Recognition of a halobacterial output domain by a designed minibinder

The target is a halobacterial output domain-containing protein from Halobacteria, possibly a single domain of it: MTFNRETGTYWAEFDGCALQPAVAVVYAVAEASQTDPLSLPPLQSVLDAEALNALVETNKNSQSQTDITVSFEYADHHVVLKEHGRIVITPPSAENR

The starting binder has 91 residues: SPEKPVLEILFRIEKNGKNFSIKVRIIKKKDKDGIIYYEAIIEADGEVKKFVYKPSEKERKKLKEDGILPSAVGIKYILLDILKLILLLLN

Predicted structure:
């Protein structure tokens, strides 16, 4: 996982053959926030993890060129899931006041 | 002020030498009685379609008793409908 200082975002990649996208999101947010993945709120409280995984798997199996970008809020982080197993995470701003 | 989507999905599809895109935004809304519902806005080739998930009173009561957030259920139904649409476009 790499921090991009120009955008203030964390960048991660996962192997979609080895890891389901929903699990990869949880691990990436846990690493970005330096917390135990088991202490995070369940991803299922925000969106259906099985539906997210199915959406990404449909893209992999297509004979057409299809790129999918999914973005949502999870555990106070903005999460962007891109093609080829890329995840971009924007941490919460510490600004509040 | 404009409502921020709780989920945004962009599909870029190339088939038979043609490129097209589908943008889906899911927005949390509240009706005049304070009932939360979800609207999916699907934009494709300059056309816009809307789908709405609004739980019934019975469904809201059951979700509250089970400790399940309506947002998780609303997003699930909309994602399933989007998957059906994508499968039609890919075939």
């Amino acid at each position: 996982m790499t921090f991009n200082r120009e955008t203030g975002t964390y960048w991660a990649e996962f192997d979609g053959c080895a890891l389901q996208p929903a699990v990869a999101v949880v691990y990436a947010v846990a690493e970005a926030s330096q917390t135990d993945p088991l202490s995070l709120p369940p991803l299922q409280s925000v969106l259906d993890a099985e539906a997210l995984n199915a959406l990404v798997e449909t893209n992999k199996n297509s004979q057409s060129q299809t790129d999918i970008t999914v973005s949502f809020e999870y555990a106070d982080h903005h999460v962007v899931l891109k093609e080829h197993g890329r995840i971009v995470i924007t941490p919460p701003s510490a600004e509040n006041r | 002020s404009p409502e921020k989507p709780v989920l945004e999905i962009l599909f870029r599809i190339e088939k038979n030498g043609k490129n097209f895109s589908i943008k889906v935004r899911i927005i949390k809304k509240k009706d005049k009685d304070g009932i939360i519902y979800y609207e999916a806005i699907i934009e494709a080739d300059g056309e816009v379609k809307k789908f709405v998930y609004k739980p019934s009173e019975k469904e809201r009561k059951k979700l509250k008793e089970d400790g399940i957030l309506p947002s998780a259920v609303g997003i699930k139904y909309i994602l399933l409908d989007i998957l059906k649409l994508i499968l039609l476009l890919l075939n």

The site has two parts. The binder's first strand pairs with a target strand through backbone hydrogen bonds to Gln65, Asp67, Thr69 and Ser71. Alongside, the binder's second helix covers a largely nonpolar patch formed by target Leu47, Ala51, Ala54 and Leu55, bordered by Asp48. All structures and binding outcomes here are computational estimates, and none has been measured.

Round 1 introduces L10I and S71Q, and predicted affinity rises. Binder residue 10 keeps its backbone bond to target Thr69. Binder Ser71 only grazes target Ser45, whereas the longer glutamine reaches target Val46 and hydrogen bonds to its backbone, a plausible source of the gain. Both mutations are carried forward.

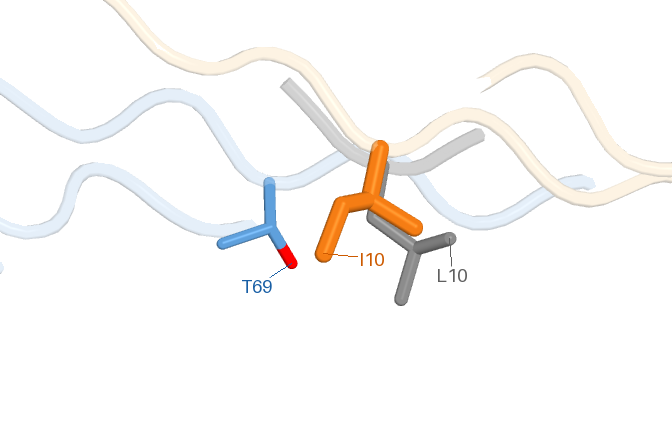
L10I beside target Thr69, with the old side chain gray, the new one orange and the target's residues blue. Dashes in these pictures mark polar contacts in a single prediction; the text counts only contacts that most of the models share.

Round 2 tries I75L on this design, with a negative predicted effect. Either isomer rests against target Leu47, but contacts shift elsewhere, and binder Ile13 loses target Ser64. The position of the side chain's branch may therefore affect how the binder sits. Ile75 stays.

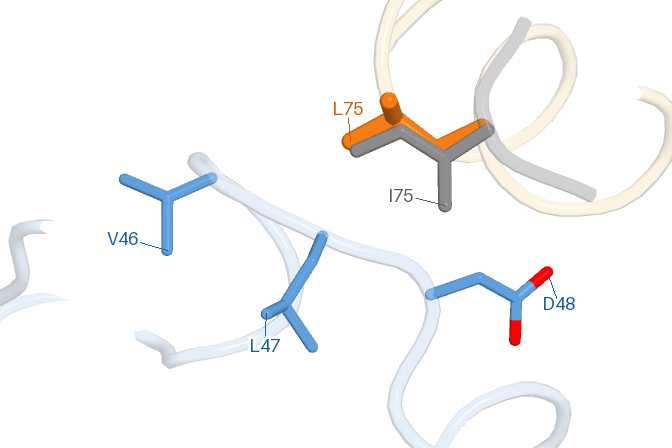
I75L with target Val46, Leu47 and Asp48.

In round 3, E8M and L69T together raise predicted affinity. Binder residue 8 retains its backbone bond to target Ser71. The binder's new Thr69, in a loop, touches target Ser45 as leucine does but adds a hydrogen bond to its backbone, and binder Lys4 gains a salt bridge to target Glu73. Neither mutation can be credited alone, and both join the best design so far.

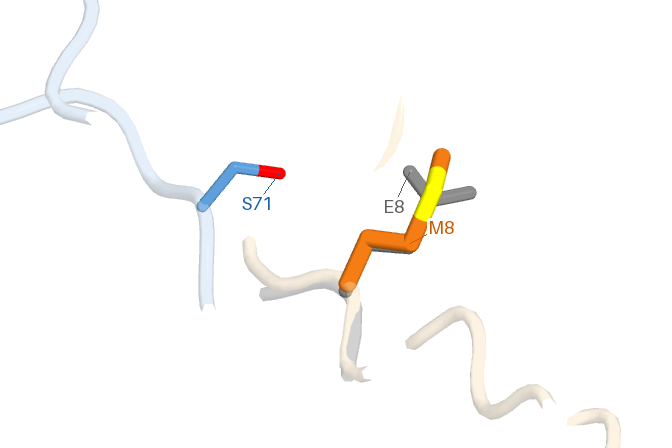
E8M opposite target Ser71.

Round 4 makes R12Y, and predicted affinity falls sharply. In the best design so far, binder Arg12 holds target Asp67 by both a backbone hydrogen bond and a salt bridge. Tyrosine preserves the backbone bond and lies against the aspartate, but it has no positive charge, which probably accounts for part of the loss.

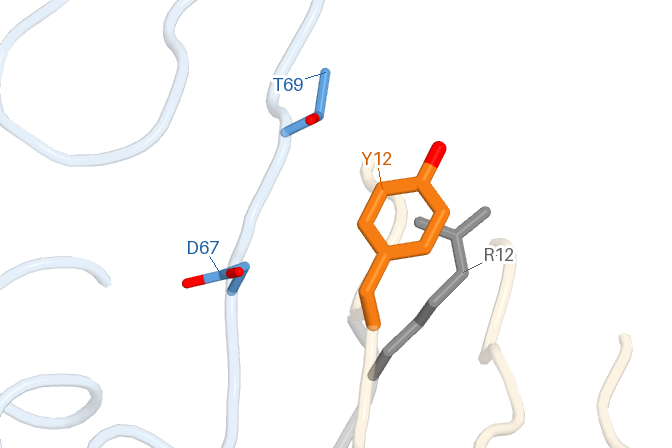
R12Y with target Asp67 and Thr69.

Round 5 combines M8N and Q71E, and the predicted effect is strongly negative. Beforehand, binder Met8 pairs with target Ser71 and binder Gln71 bonds to the backbone of target Val46. The mutant cannot be placed reliably on the target, so there are no new contacts to explain the result.

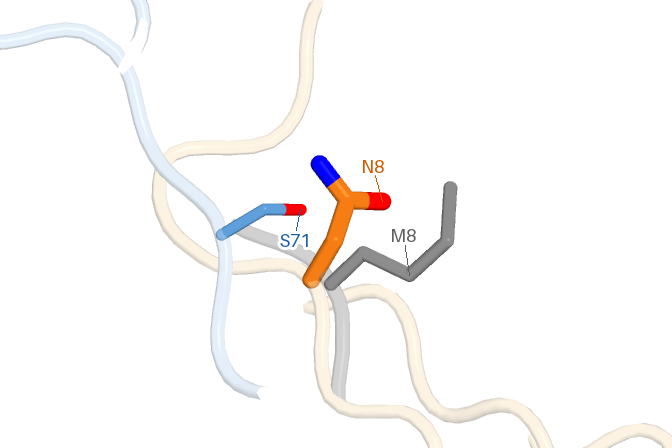
M8N next to target Ser71.

With I13Q and A72K in round 6, predicted affinity drops steeply. Binder Gln13 keeps the isoleucine's contacts with target Ser64 and Thr66, even adding a hydrogen bond to Ser64. On the helix, binder Ala72 sits against target Leu47, while lysine reaches to target Gln44 instead, and neighboring binder Gln71 loses its hydrogen bond. A long, charged side chain may fit poorly here, though either mutation could be responsible.

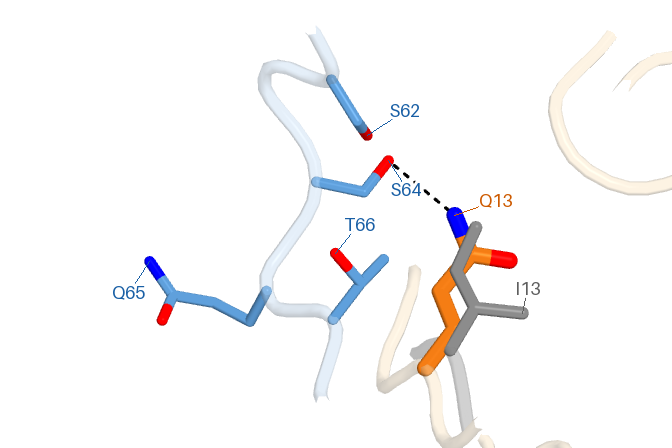
I13Q among target Ser62, Ser64, Gln65 and Thr66.

Round 7 pairs L79H with L83I, for a large fall in predicted affinity. Binder Leu79 meets target Ala51, and binder Leu83 meets target Ala54 and Thr58. Their replacements only brush Ala51 and Thr58, respectively, suggesting a looser fit between the two helices.

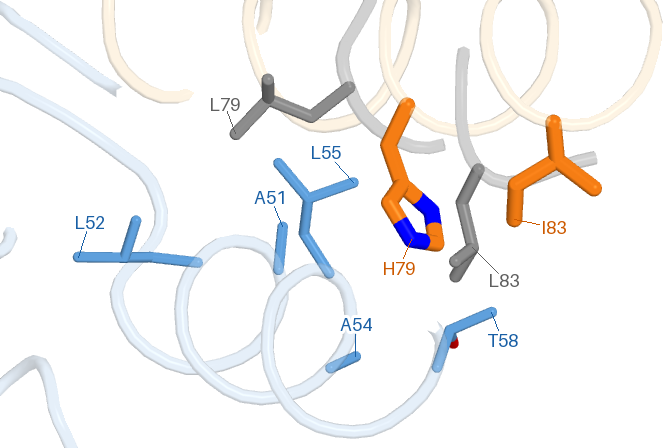
L79H and L83I facing target Ala51, Leu52, Ala54, Leu55 and Thr58.

L7V and E14M, in round 8, also have a strongly negative predicted effect. Binder Leu7 nestles against target Val70 and Phe72, which valine, one carbon shorter, scarcely reaches. Binder residue 14 keeps its backbone bond to target Gln65, so lost nonpolar contact at position 7 is the more visible candidate.

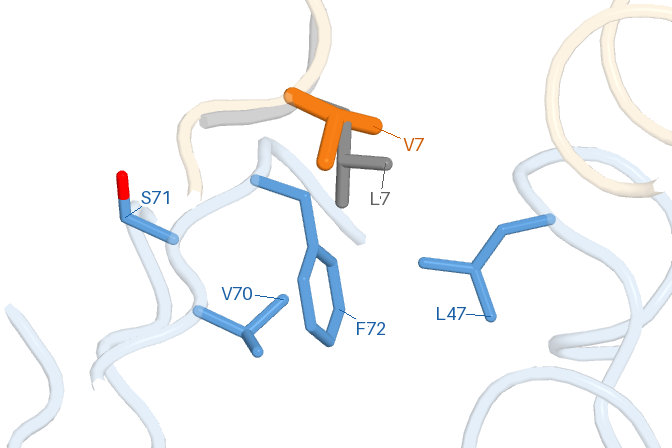
L7V with target Leu47, Val70, Ser71 and Phe72.

Round 9 makes the reversion I10L, and predicted affinity is essentially unchanged. Both residues bond to target Thr69 through the backbone, which needs no particular side chain. This suggests that S71Q supplies the gain in round 1. Ile10 is retained.

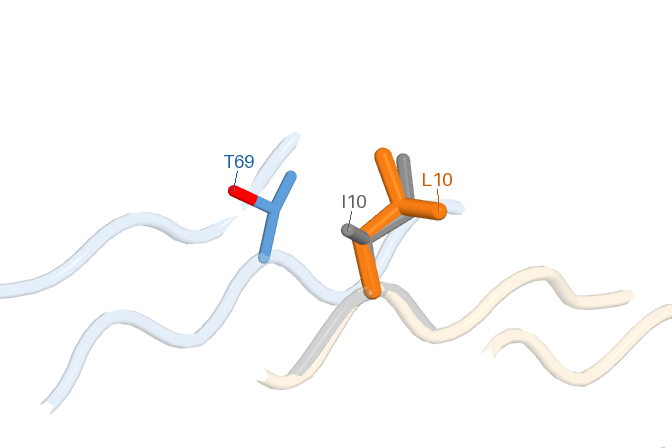
I10L opposite target Thr69.

Round 10 joins I9M to I75L, and predicted affinity falls a long way. Binder Ile9 normally fits among target Leu55, Ile68 and Val70, where helix meets strand, while binder Ile75 covers target Leu47. No dependable arrangement emerges for the mutant. The loss exceeds that of I75L in round 2, hinting that methionine adds a cost of its own.

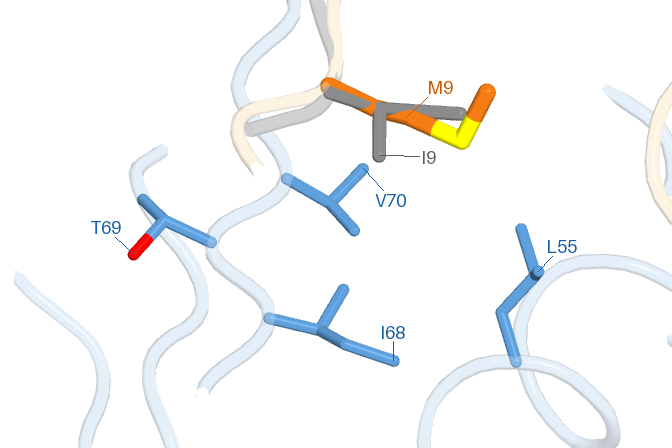
I9M among target Leu55, Ile68, Thr69 and Val70.

For K76L in round 11, the predicted effect is large and negative. Binder Lys76 lies against target Asp48, whereas leucine contacts target Ala51. The binder's Lys4 salt bridge also disappears. The acidic rim of the patch appears to prefer a positive neighbor to extra nonpolar surface.

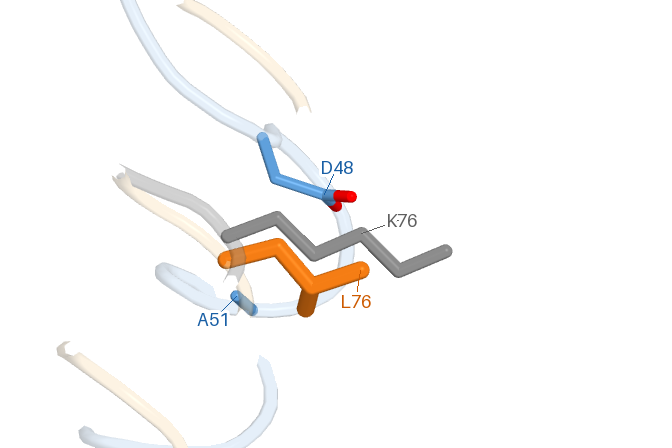
K76L with target Asp48 and Ala51.

Round 12 brings Q71H and L83D, which lower predicted affinity greatly. Histidine preserves the hydrogen bond to the backbone of target Val46. Aspartate gives up the leucine's contacts with target Ala54 and Thr58 and finds no lasting partner, perhaps because a carboxylate is costly to bury against a mostly nonpolar surface.

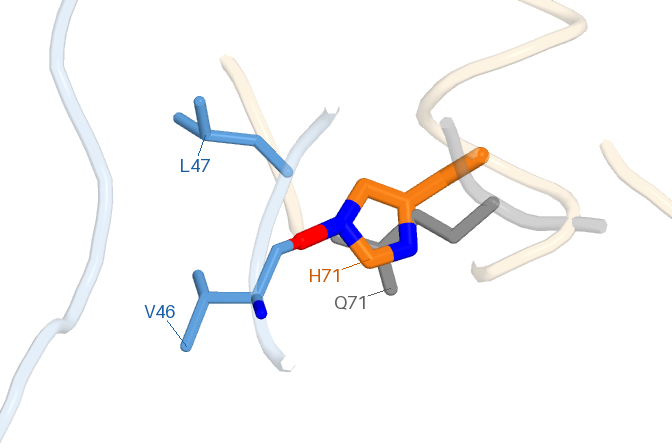
Q71H near target Val46 and Leu47, with the old binder laid onto the new pose.

In round 13, K76E and L83I send predicted affinity far down. Binder Lys76 and Leu83 ordinarily contact target Asp48, Ala54 and Thr58, but the mutant's placement is too uncertain for comparison. Repulsion between the new glutamate and target Asp48 is a reasonable guess, although L83I may contribute.

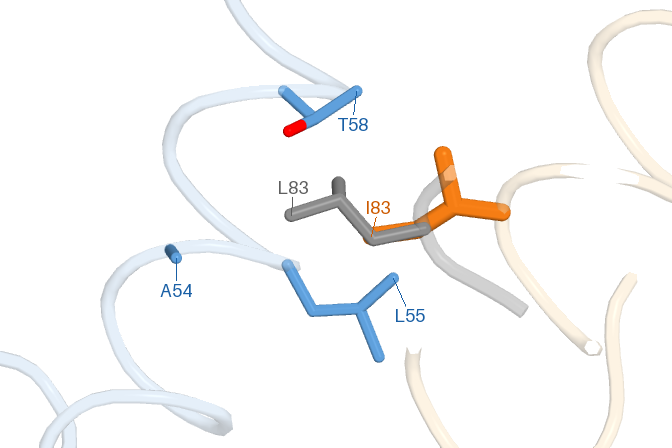
L83I with target Ala54, Leu55 and Thr58.

Round 14 tests R12Q with L87M, and predicted affinity falls. Glutamine keeps the backbone bond to target Asp67 but, like tyrosine, cannot form the salt bridge. Binder residue 87 goes from faint contact with target Thr58 to nothing persistent. The result is consistent with a preference for positive charge at position 12.

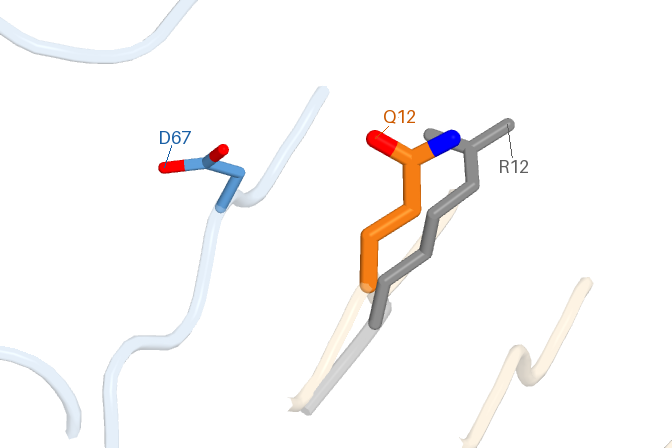
R12Q beside target Asp67.

I10Q and F11K, in round 15, leave predicted affinity about level. Binder residue 10 again keeps its backbone bond. Binder Phe11 leans on target Thr66 and Ile68; lysine still touches Ile68 and hydrogen bonds to target Thr58 and Asn59, which may compensate for the missing ring. Neither mutation is kept.

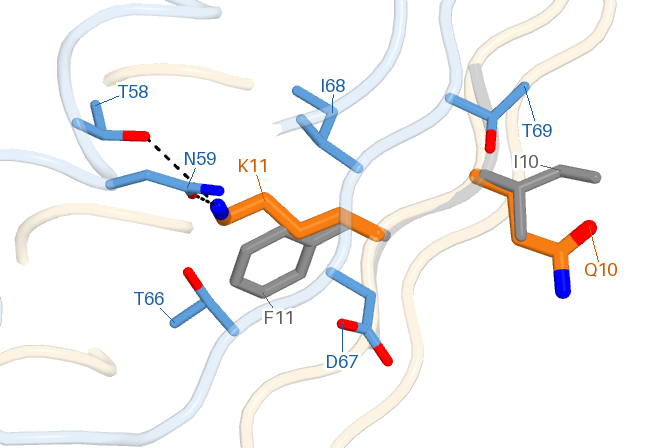
F11K and I10Q with target Thr58, Asn59 and Thr66 through Thr69.

Round 16 installs K4Y and L90Y, with a strongly negative predicted effect. Neither tyrosine maintains a contact with the target. Binder residue 4 forfeits its salt bridge to target Glu73, and binder residue 90 its light touch on target Thr58, Ser62 and Thr66. The missing charge pair is one likely contributor.

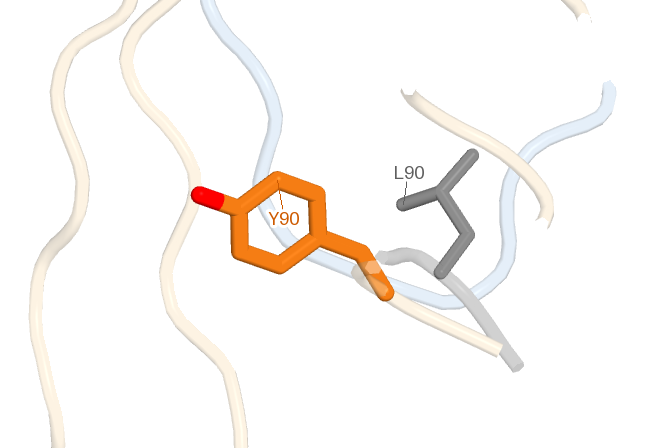
L90Y, with the old binder laid onto the new pose and no target residue close enough to draw.

Round 17 makes L83T, and predicted affinity rises sharply. Where leucine meets target Ala54 and Thr58, threonine meets target Leu55. Along the helix, binder Lys76 regains a salt bridge to target Asp48, binder Leu79 reaches target Leu52, and binder Ile82 reaches target Leu55. A smaller, uncharged residue seems to let the whole helix settle more snugly. The mutation enters the best design so far.

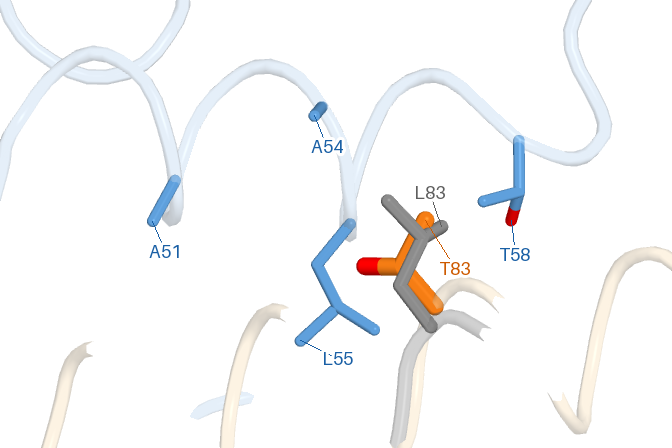
L83T facing target Ala51, Ala54, Leu55 and Thr58.

Round 18 adds L79R and L90M, and predicted affinity falls heavily. Arginine trades the leucine's contacts with target Ala51 and Leu52 for Ala54. Binder Leu90 by now rests on target Thr58, whereas methionine merely skims target Ser64. Both changes plausibly disturb the seating of the helix, and neither is kept.

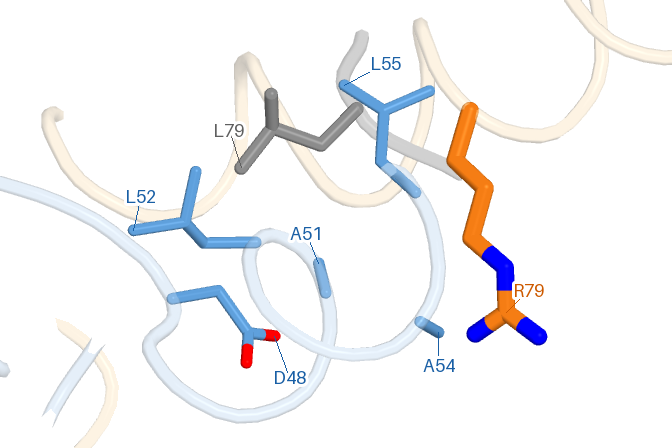
L79R with target Asp48, Ala51, Leu52, Ala54 and Leu55.

The best design overall comes from round 17 and carries E8M, L10I, L69T, S71Q and L83T. Its interface is modelled with confidence, and its predicted affinity is far above that of the start. Its sequence is: SPEKPVLMIIFRIEKNGKNFSIKVRIIKKKDKDGIIYYEAIIEADGEVKKFVYKPSEKERKKLKEDGITPQAVGIKYILLDITKLILLLLN

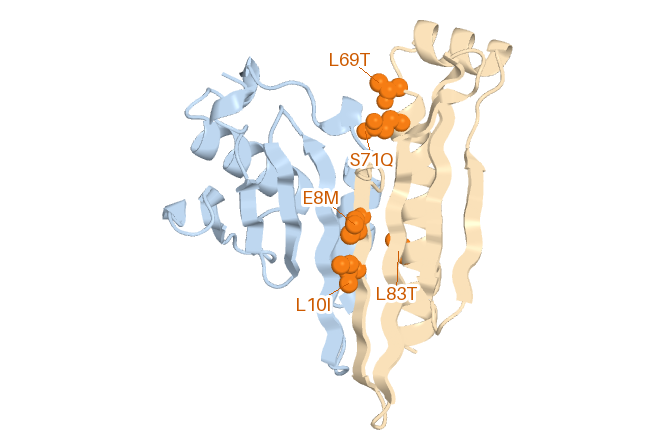
The final complex, with the target pale blue, the binder pale orange and side chains that differ from the start as orange spheres.

For this target, the predictions favor a binder strand paired through the backbone at positions 8, 10, 12 and 14, with nonpolar Leu7, Ile9 and Ile13 resting against the target. Binder position 10 is tolerant, and position 11 can take lysine, at least alongside Gln10. Positive side chains are favored at binder positions 4, 12 and 76, opposite target Glu73, Asp67 and Asp48, with the clearest evidence for 12 and 76. Neutral hydrogen-bonding residues at binder positions 69 and 71 suit the backbone of target Ser45 and Val46.

On the binder's helix, the predictions favor Ala72, Ile75 and Leu79 over the nonpolar patch, with a compact threonine at 83. They disfavor removing the positive charges and even swapping Ile75 for its isomer. Judging from paired mutations only, they also argue against shortening Leu7 or placing charged residues at binder positions 72, 79 and 83.